# Recognizing the β-sheet of a DUF1499 protein

A β-sheet presents a binder with mixed chemistry. Nonpolar side chains lie beside charged ones, and strand edges and adjoining loops expose backbone groups that need hydrogen-bond partners. The problem is to cover the nonpolar surface while compensating the polar groups for the water they lose.

The target here is a DUF1499 domain-containing protein from Exiguobacterium, and the binder is a helical minibinder of 77 residues. Everything said about binding, structures and outcomes alike, comes from computational prediction rather than measurement.

Target sequence: MGLKERLQKQLETSDTHKNEKLRTHYYAATAEMLFTGLEAAITRQQGTVKRVDQGRGELAFQASGLDGLATVIMVGSGRTAVDLFLHRDGLLGPDLEKWIESIYQDLDAAYRLKMIGTREIT

Starting binder: MSEEEDRQRFQSYLAYQEFAHNARKEIEEKKANEKEIEEILDKYEKELLKYLLSQGISEDIAKEFASRIQSYSLVYN

Co-folded model of the target and the binder:
Amino acid sequence: MGLKERLQKQLETSDTHKNEKLRTHYYAATAEMLFTGLEAAITRQQGTVKRVDQGRGELAFQASGLDGLATVIMVGSGRTAVDLFLHRDGLLGPDLEKWIESIYQDLDAAYRLKMIGTREIT
Amino acid sequence: MSEEEDRQRFQSYLAYQEFAHNARKEIEEKKANEKEIEEILDKYEKELLKYLLSQGISEDIAKEFASRIQSYSLVYN
Repeated sequence: MGLKERLQKQLETSDTHKNEKLRTHYYAATAEMLFTGLEAAITRQQGTVKRVDQGRGELAFQASGLDGLATVIMVGSGRTAVDLFLHRDGLLGPDLEKWIESIYQDLDAAYRLKMIGTREIT
Repeated sequence: MSEEEDRQRFQSYLAYQEFAHNARKEIEEKKANEKEIEEILDKYEKELLKYLLSQGISEDIAKEFASRIQSYSLVYN
């Protein structure tokens, strides 16, 4: 299915994204734990972490045909948001939605998911 | 973190997402070059800061979230 595939070169997660798979995941985990999980998830998909700035909650990475930014932001007690932004270099680049979905699946398996978007996971 | 601080951080985070989305959309639609990207990110950082302060968000929280707009420079180099 290629209906959503246009000449768009970027894809992002957000709290209210129309696509449920791209809604922000919130974890009951420290930023340090989530950076470790992000590095593992990215490496598993053959990506390379370029830069980590834990003070700003930023992890920059790249893979064949894309650049990515993961942000880790504490938004409340016991709630830390992980967002992903991917920028694809050209038409032959990787499936950005699958990249995001895979990273979130890895994080969900490793840490306690508290929320997706604005809905609490009870 | 206090309950009010939690509320302010979450409110600021949601606004940050909206402003960051608009910045990235403008960058893509204009096919902005490196200088234009810097200008767009600076513009949205300033507007987000102004917005958050207008909503009663503390200066420290507002500056933190507004400054995060600049993180997107890492993807565009």

The binder meets the target mainly through its first and third helices. Each candidate makes one replacement in the incumbent, the best design so far, and is compared with it.

## 1. Asp6→Glu

Asp6→Glu, early in the first helix, is predicted to strengthen binding. Aspartate lies against target Gly76 and hydrogen-bonds to the backbone of Ser77. Glutamate keeps these contacts and also engages the serine's side chain, probably because its extra methylene extends the carboxylate's reach. This candidate becomes the incumbent.

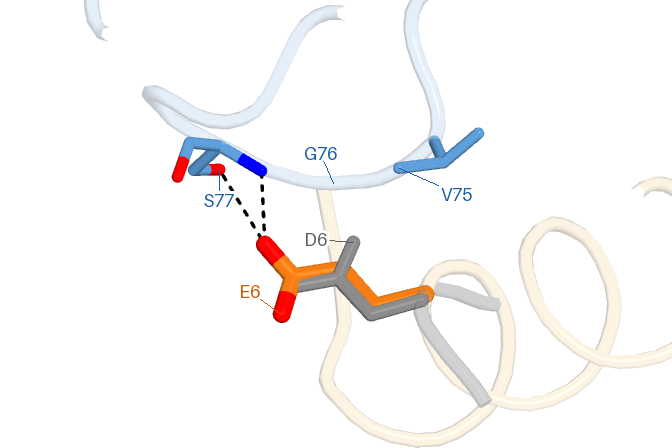
Asp6→Glu, with the old side chain in gray, the new one in orange, and target Val75, Gly76 and Ser77 in blue. The close-ups each come from a single predicted structure, whose polar contacts are dashed; the text goes by what most predictions agree on, which may be fewer bonds.

## 2. Gln17→Arg

In the middle of the first helix, Gln17→Arg is predicted to weaken binding greatly. Glutamine touches target Ser14 and hydrogen-bonds to Thr24, Asp83 and the Asp15 backbone. Arginine forms salt bridges with both aspartates and hydrogen-bonds to target Thr24 and Tyr26, but binder Met1 and Glu6 lose contacts. Despite its complementary charge, the larger residue may disturb the seating of the helix.

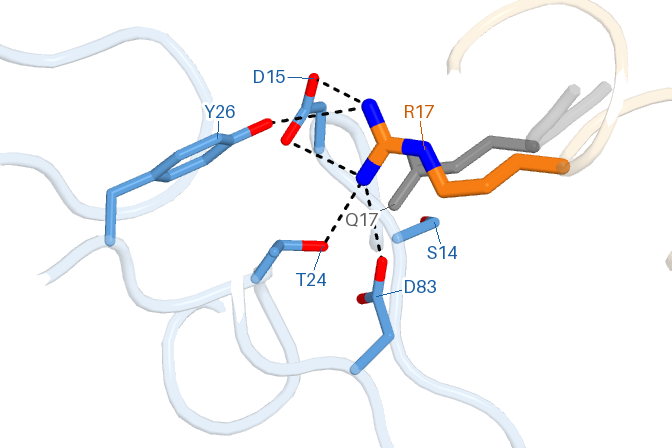
Gln17→Arg among target Ser14, Asp15, Thr24, Tyr26 and Asp83.

## 3. Arg68→Lys

Arg68→Lys, in the third helix, is predicted to strengthen binding. Both residues hydrogen-bond to the backbone of target Arg56 and rest against Ile73, so the contacts do not explain the gain. Lysine keeps the positive charge in a smaller end group, which may fit more easily. Lys68 joins Glu6 in the incumbent.

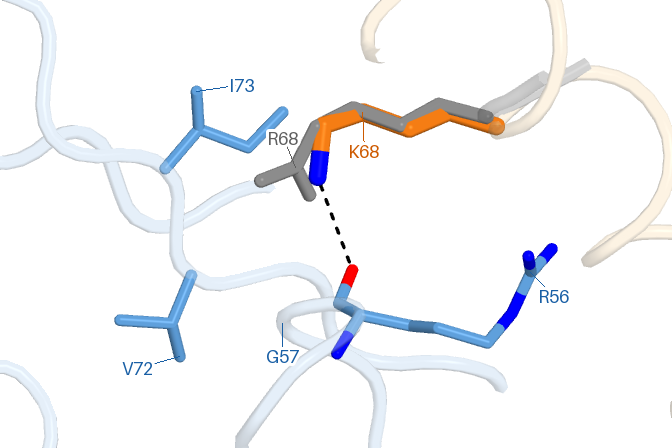
Arg68→Lys beside target Arg56, Gly57, Val72 and Ile73.

## 4. Met1→Tyr

At the binder's N-terminus, Met1→Tyr weakens predicted binding. Tyrosine covers target Met74 and Gly76, as methionine does, and its backbone adds a hydrogen bond to Ser77. Nothing in these contacts accounts for the decline, and Met1 stays.

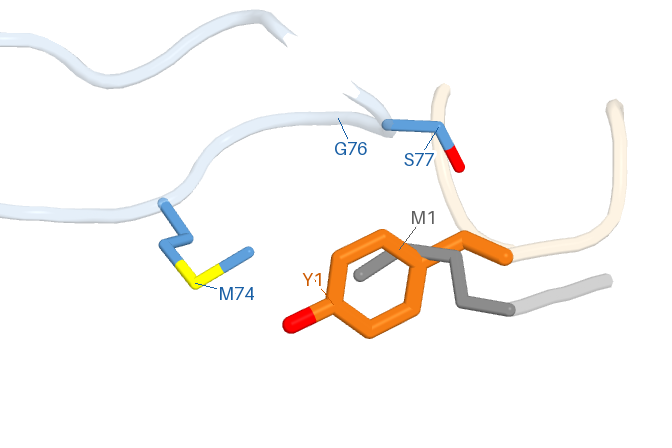
Met1→Tyr near target Met74, Gly76 and Ser77.

## 5. Glu6→Tyr

Glu6→Tyr is predicted to weaken binding. The ring lies across target Val75, Gly76 and Ser77 but gives up glutamate's hydrogen bonds to the serine. Binder Met1 also leaves the target, and binder Arg9 loses contact with target Val75. This turn of the target's chain seems better served by a carboxylate than by aromatic surface.

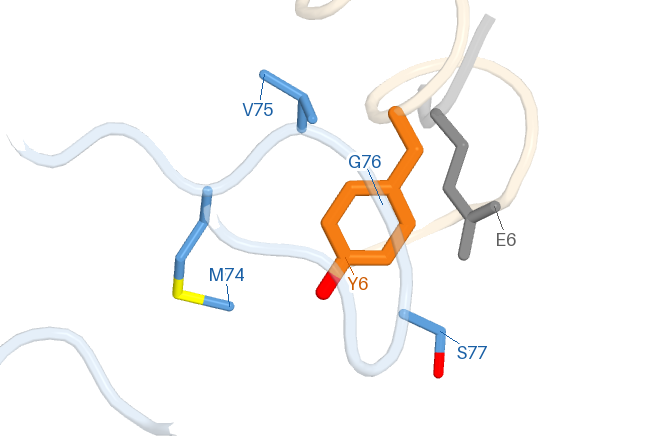
Glu6→Tyr alongside target Met74, Val75, Gly76 and Ser77.

## 6. Leu74→His

Weaker binding is predicted for Leu74→His, near the end of the third helix. In the incumbent, leucine spans target Arg51, Glu58 and Ala60, whereas histidine meets only Arg51. Charged side chains have hydrocarbon stems, and a branched aliphatic residue probably fits these stems and the alanine methyl better than a flat, polar ring does.

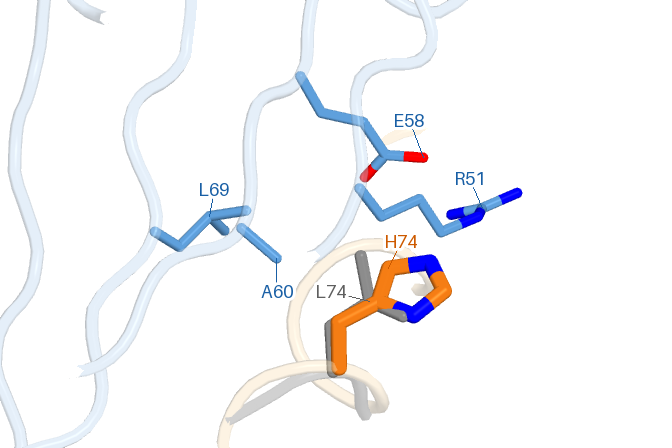
Leu74→His with target Arg51, Glu58, Ala60 and Leu69.

## 7. Lys68→Phe

The replacement Lys68→Phe is predicted to weaken binding. Phenylalanine sits against target Arg56 and Ile73, but its side chain cannot donate lysine's hydrogen bond to the Arg56 backbone. Nonpolar contact alone appears to be an inadequate substitute, and the incumbent keeps Lys68.

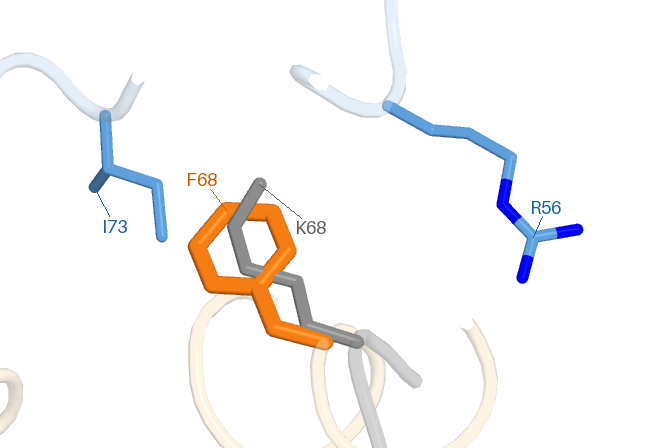
Lys68→Phe next to target Arg56 and Ile73.

## 8. Gln17→Phe

With Gln17→Phe, binding is predicted to weaken sharply. Glutamine hydrogen-bonds to target Thr24 and Asp83, but the phenylalanine cannot be placed reliably, so its contacts are unknown. A bulky ring with no donor or acceptor would plausibly leave those polar partners unsatisfied.

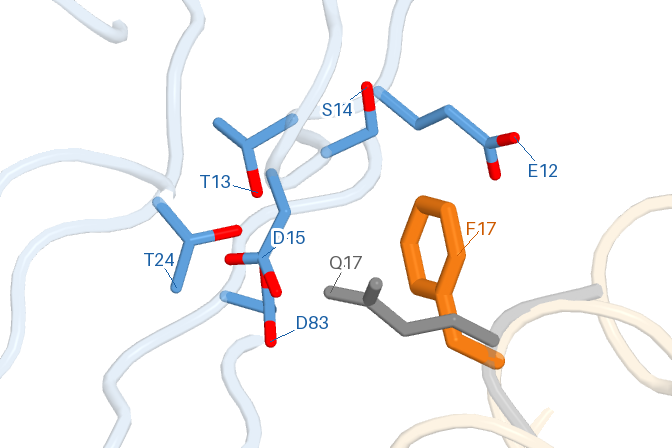
Gln17→Phe in the vicinity of target Ser14, Asp15, Thr24 and Asp83.

## 9. Tyr72→Phe

In the third helix, Tyr72→Phe is predicted to strengthen binding. Either ring lies on target Leu69 and Phe85, and tyrosine's hydroxyl makes no hydrogen bond to the target, so removing it may ease burial on this nonpolar patch. Elsewhere, binder Arg24 gains a hydrogen bond to the backbone of target Leu86, while binder Val75 and Tyr76 lose contact with target Phe85. The incumbent now carries Glu6, Lys68 and Phe72.

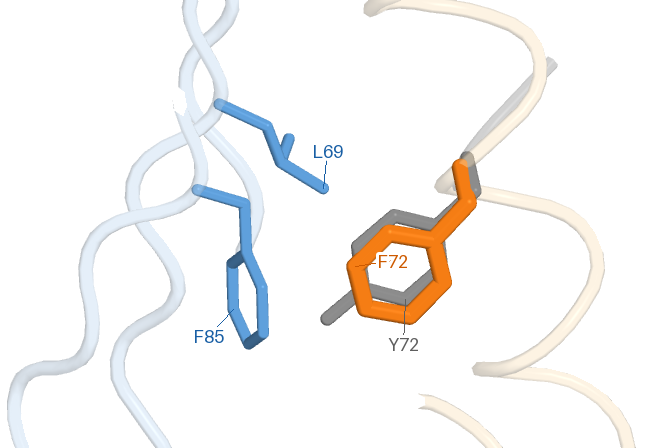
Tyr72→Phe with target Leu69 and Phe85.

## 10. Arg24→Pro

Arg24→Pro, late in the first helix, weakens predicted binding. Arginine touches target Gln10 and Phe85, forms a salt bridge with Glu12 and hydrogen-bonds to the Leu86 backbone. Proline still meets Phe85, and its backbone bonds to Gln10, but the links to Glu12 and Leu86 disappear. Their loss is a likely cause, perhaps compounded by proline's strain on a helix.

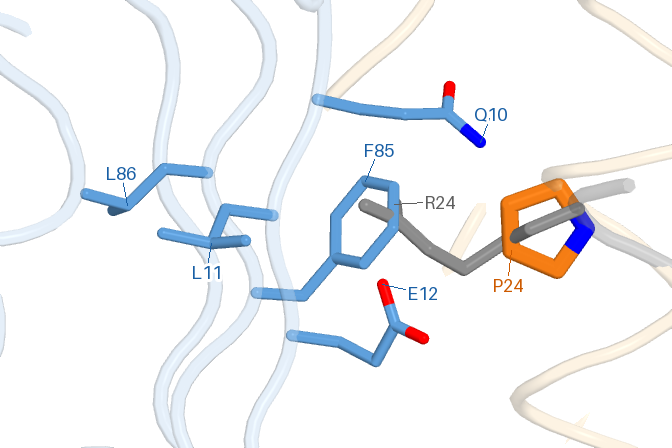
Arg24→Pro near target Gln10, Glu12, Phe85 and Leu86.

## 11. Lys68→Asn

Much weaker binding is predicted for Lys68→Asn. Lysine bonds to the backbone of target Arg56 and lies along Ile73, while asparagine only grazes these residues and Glu58. Binder Tyr13 and Tyr16 lose contacts too. An amide can donate hydrogen bonds, but this one seems too short to reach its partner.

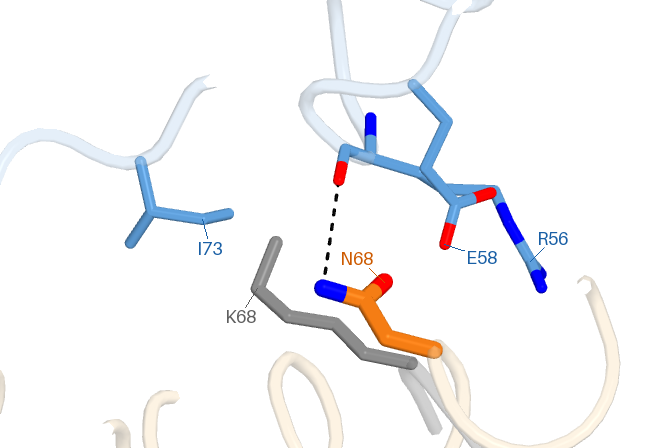
Lys68→Asn with target Arg56, Glu58 and Ile73.

## 12. Lys68→Arg

Lys68→Arg, which restores the starting residue with Phe72 now present, is predicted to weaken binding greatly. Arginine preserves the contacts with target Arg56 and Ile73, leaving no local explanation. Farther off, the hydrogen bonds from binder Tyr13 to target Thr24 and from binder Arg24 to target Leu86 are lost. The direction of the result agrees with candidate 3.

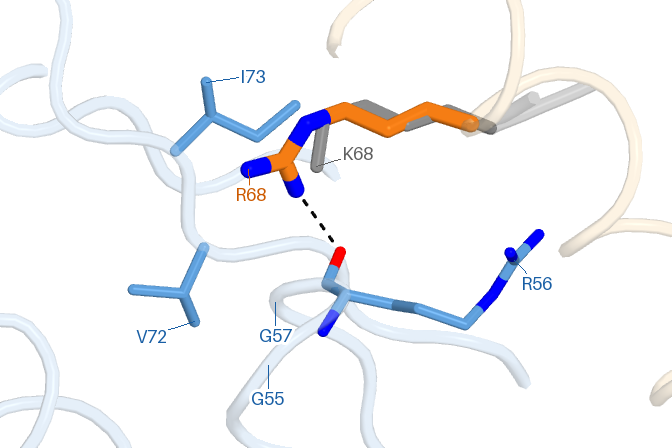
Lys68→Arg beside target Gly55, Arg56, Gly57, Val72 and Ile73.

## 13. Glu6→Pro

For Glu6→Pro, the prediction is far weaker binding. In the current incumbent, glutamate touches target Gly76 and forms a salt bridge with Arg79. Proline merely skims target Val75, Gly76 and Ser77, and binder Met1 loses its contacts. As with tyrosine, the missing carboxylate probably matters, and proline may also distort the helix.

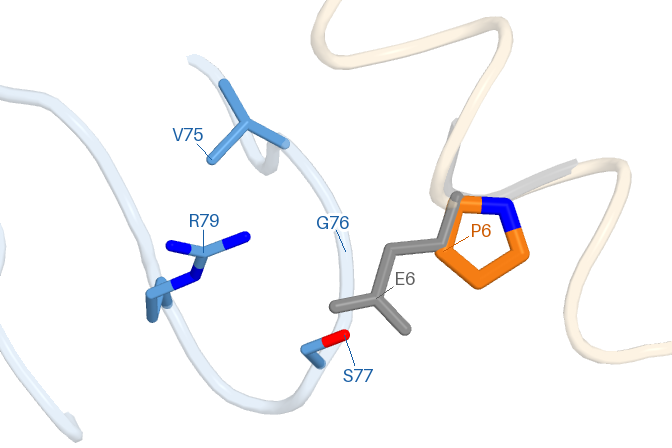
Glu6→Pro near target Val75, Gly76, Ser77 and Arg79.

## 14. Arg9→Leu

In the first helix, Arg9→Leu is predicted to weaken binding substantially. Leucine retains arginine's contact with target Val75 but cannot hydrogen-bond to the Met74 backbone. Arginine apparently serves through both its hydrocarbon stem and its polar tip, and leucine imitates only the stem.

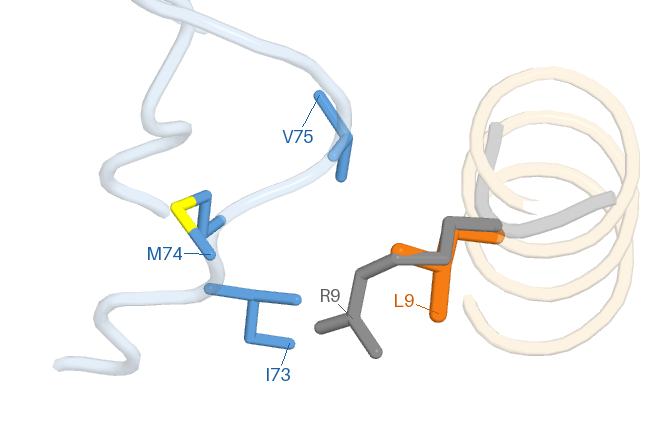
Arg9→Leu alongside target Ile73, Met74 and Val75.

## 15. Ser71→Met

Ser71→Met, in the third helix, sharply weakens predicted binding. Serine hydrogen-bonds to target Arg56 and Glu58, and methionine exchanges those bonds for van der Waals contact with Glu58 and Thr71. Covering a charged region without supplying a polar partner probably costs more than the added surface returns.

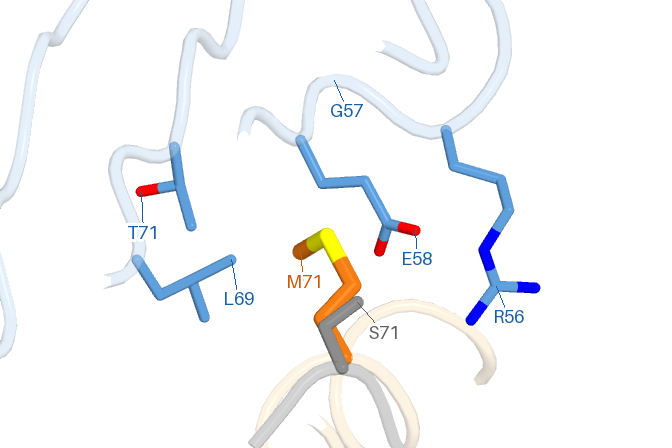
Ser71→Met among target Arg56, Glu58, Leu69 and Thr71.

## 16. Arg24→Ser

Binding is predicted to weaken with Arg24→Ser. Serine hydrogen-bonds to target Gln10 and touches Phe85, but lacks arginine's salt bridge to Glu12 and its bond to the Leu86 backbone. Proline loses the same links, which suggests that arginine's reach and charge matter apart from any helix distortion.

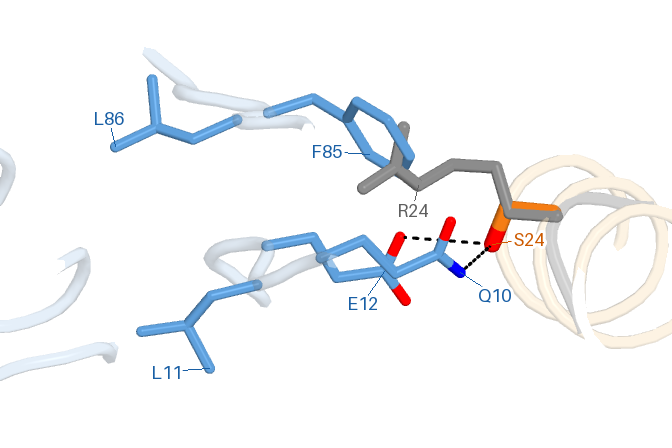
Arg24→Ser with target Gln10, Glu12, Phe85 and Leu86.

## 17. Lys68→Trp

Lys68→Trp is predicted to weaken binding greatly. Like lysine, tryptophan hydrogen-bonds to the backbone of target Arg56 and touches Ile73, so those contacts are evidently not sufficient. Binder Tyr16 loses its own contact with target Ile73, hinting that the large indole disturbs the neighboring fit.

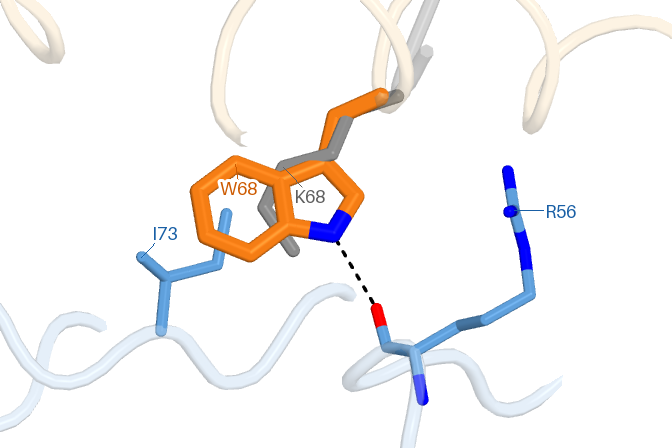
Lys68→Trp next to target Arg56 and Ile73.

## 18. Lys68→Val

Predicted binding is much weaker with Lys68→Val. Valine loses lysine's hydrogen bond and makes only glancing contact with target Arg56, Thr71 and Ile73. It probably lacks the necessary length, and β-branched residues are generally less suited to helices.

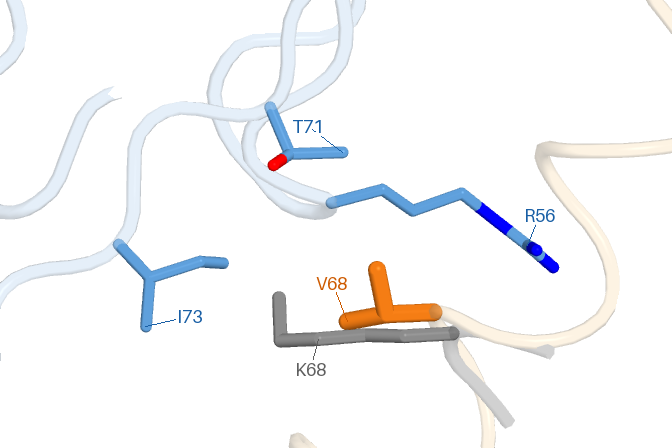
Lys68→Val near target Arg56, Thr71 and Ile73.

## 19. Lys68→Glu

The charge reversal Lys68→Glu is predicted to weaken binding severely. Glutamate still meets target Ile73 but loses the bond to the Arg56 backbone, as expected if that partner needs a donor. The bond from binder Tyr13 to target Thr24 also vanishes, but it does so in every variant of this incumbent and says little about any one replacement.

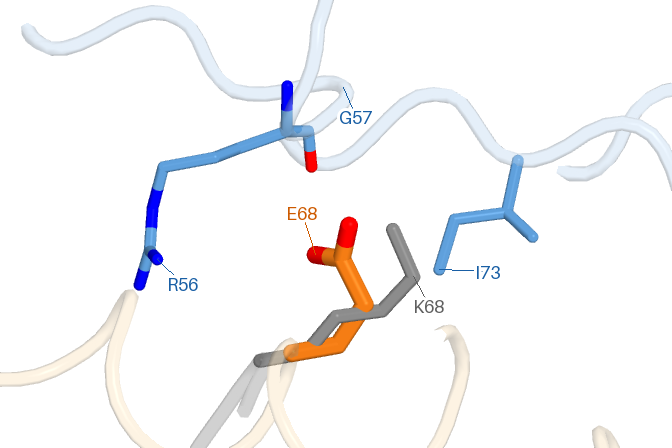
Lys68→Glu beside target Arg56, Gly57 and Ile73.

## What the target asks of a binder

The best design in the series is candidate 9, which combines Asp6→Glu, Arg68→Lys and Tyr72→Phe. With these conservative replacements, it is predicted to bind far more strongly than the starting design, and its interface is modelled with confidence.

Final binder: MSEEEERQRFQSYLAYQEFAHNARKEIEEKKANEKEIEEILDKYEKELLKYLLSQGISEDIAKEFASKIQSFSLVYN

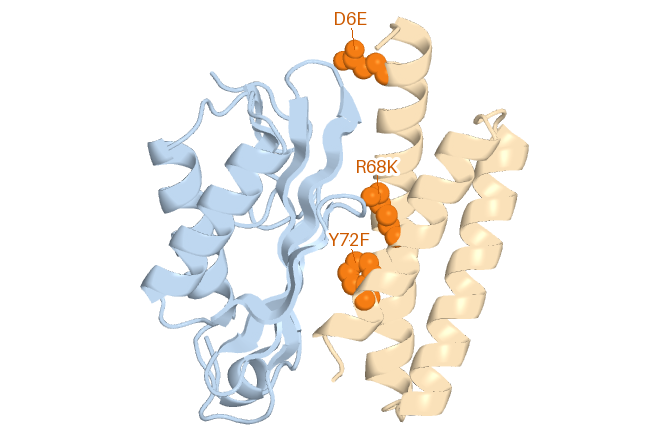
The final complex, with the target in pale blue, the binder in pale orange, and the side chains that differ from the start as orange spheres.

Along the binder's first helix, the predictions favor polar side chains of the appropriate reach: glutamate at position 6 near target Ser77 and Arg79, arginine at 9 for the target's Met74 backbone, glutamine at 17 for target Thr24 and Asp83, and arginine at 24 for target Glu12 and Leu86. Methionine is preferred to tyrosine at the N-terminus. Binder Phe10 and Tyr13 cover the surface around target Tyr26 and Val75, although no candidate tests them.

Along the third helix, they favor lysine at 68, whose slender chain and small cationic tip appear to suit target Ile73 and the Arg56 backbone. They also favor a small hydroxyl-bearing residue at 71, phenylalanine at 72 over target Leu69 and Phe85, and leucine at 74 against target Glu58 and Ala60.

The predictions disfavor proline in the first helix, bulkier residues at 17, shorter, bulkier or acidic residues at 68, and nonpolar replacements for side chains that hydrogen-bond to the target. On this surface, matching the size and polarity of each partner appears to count for more than adding contacts.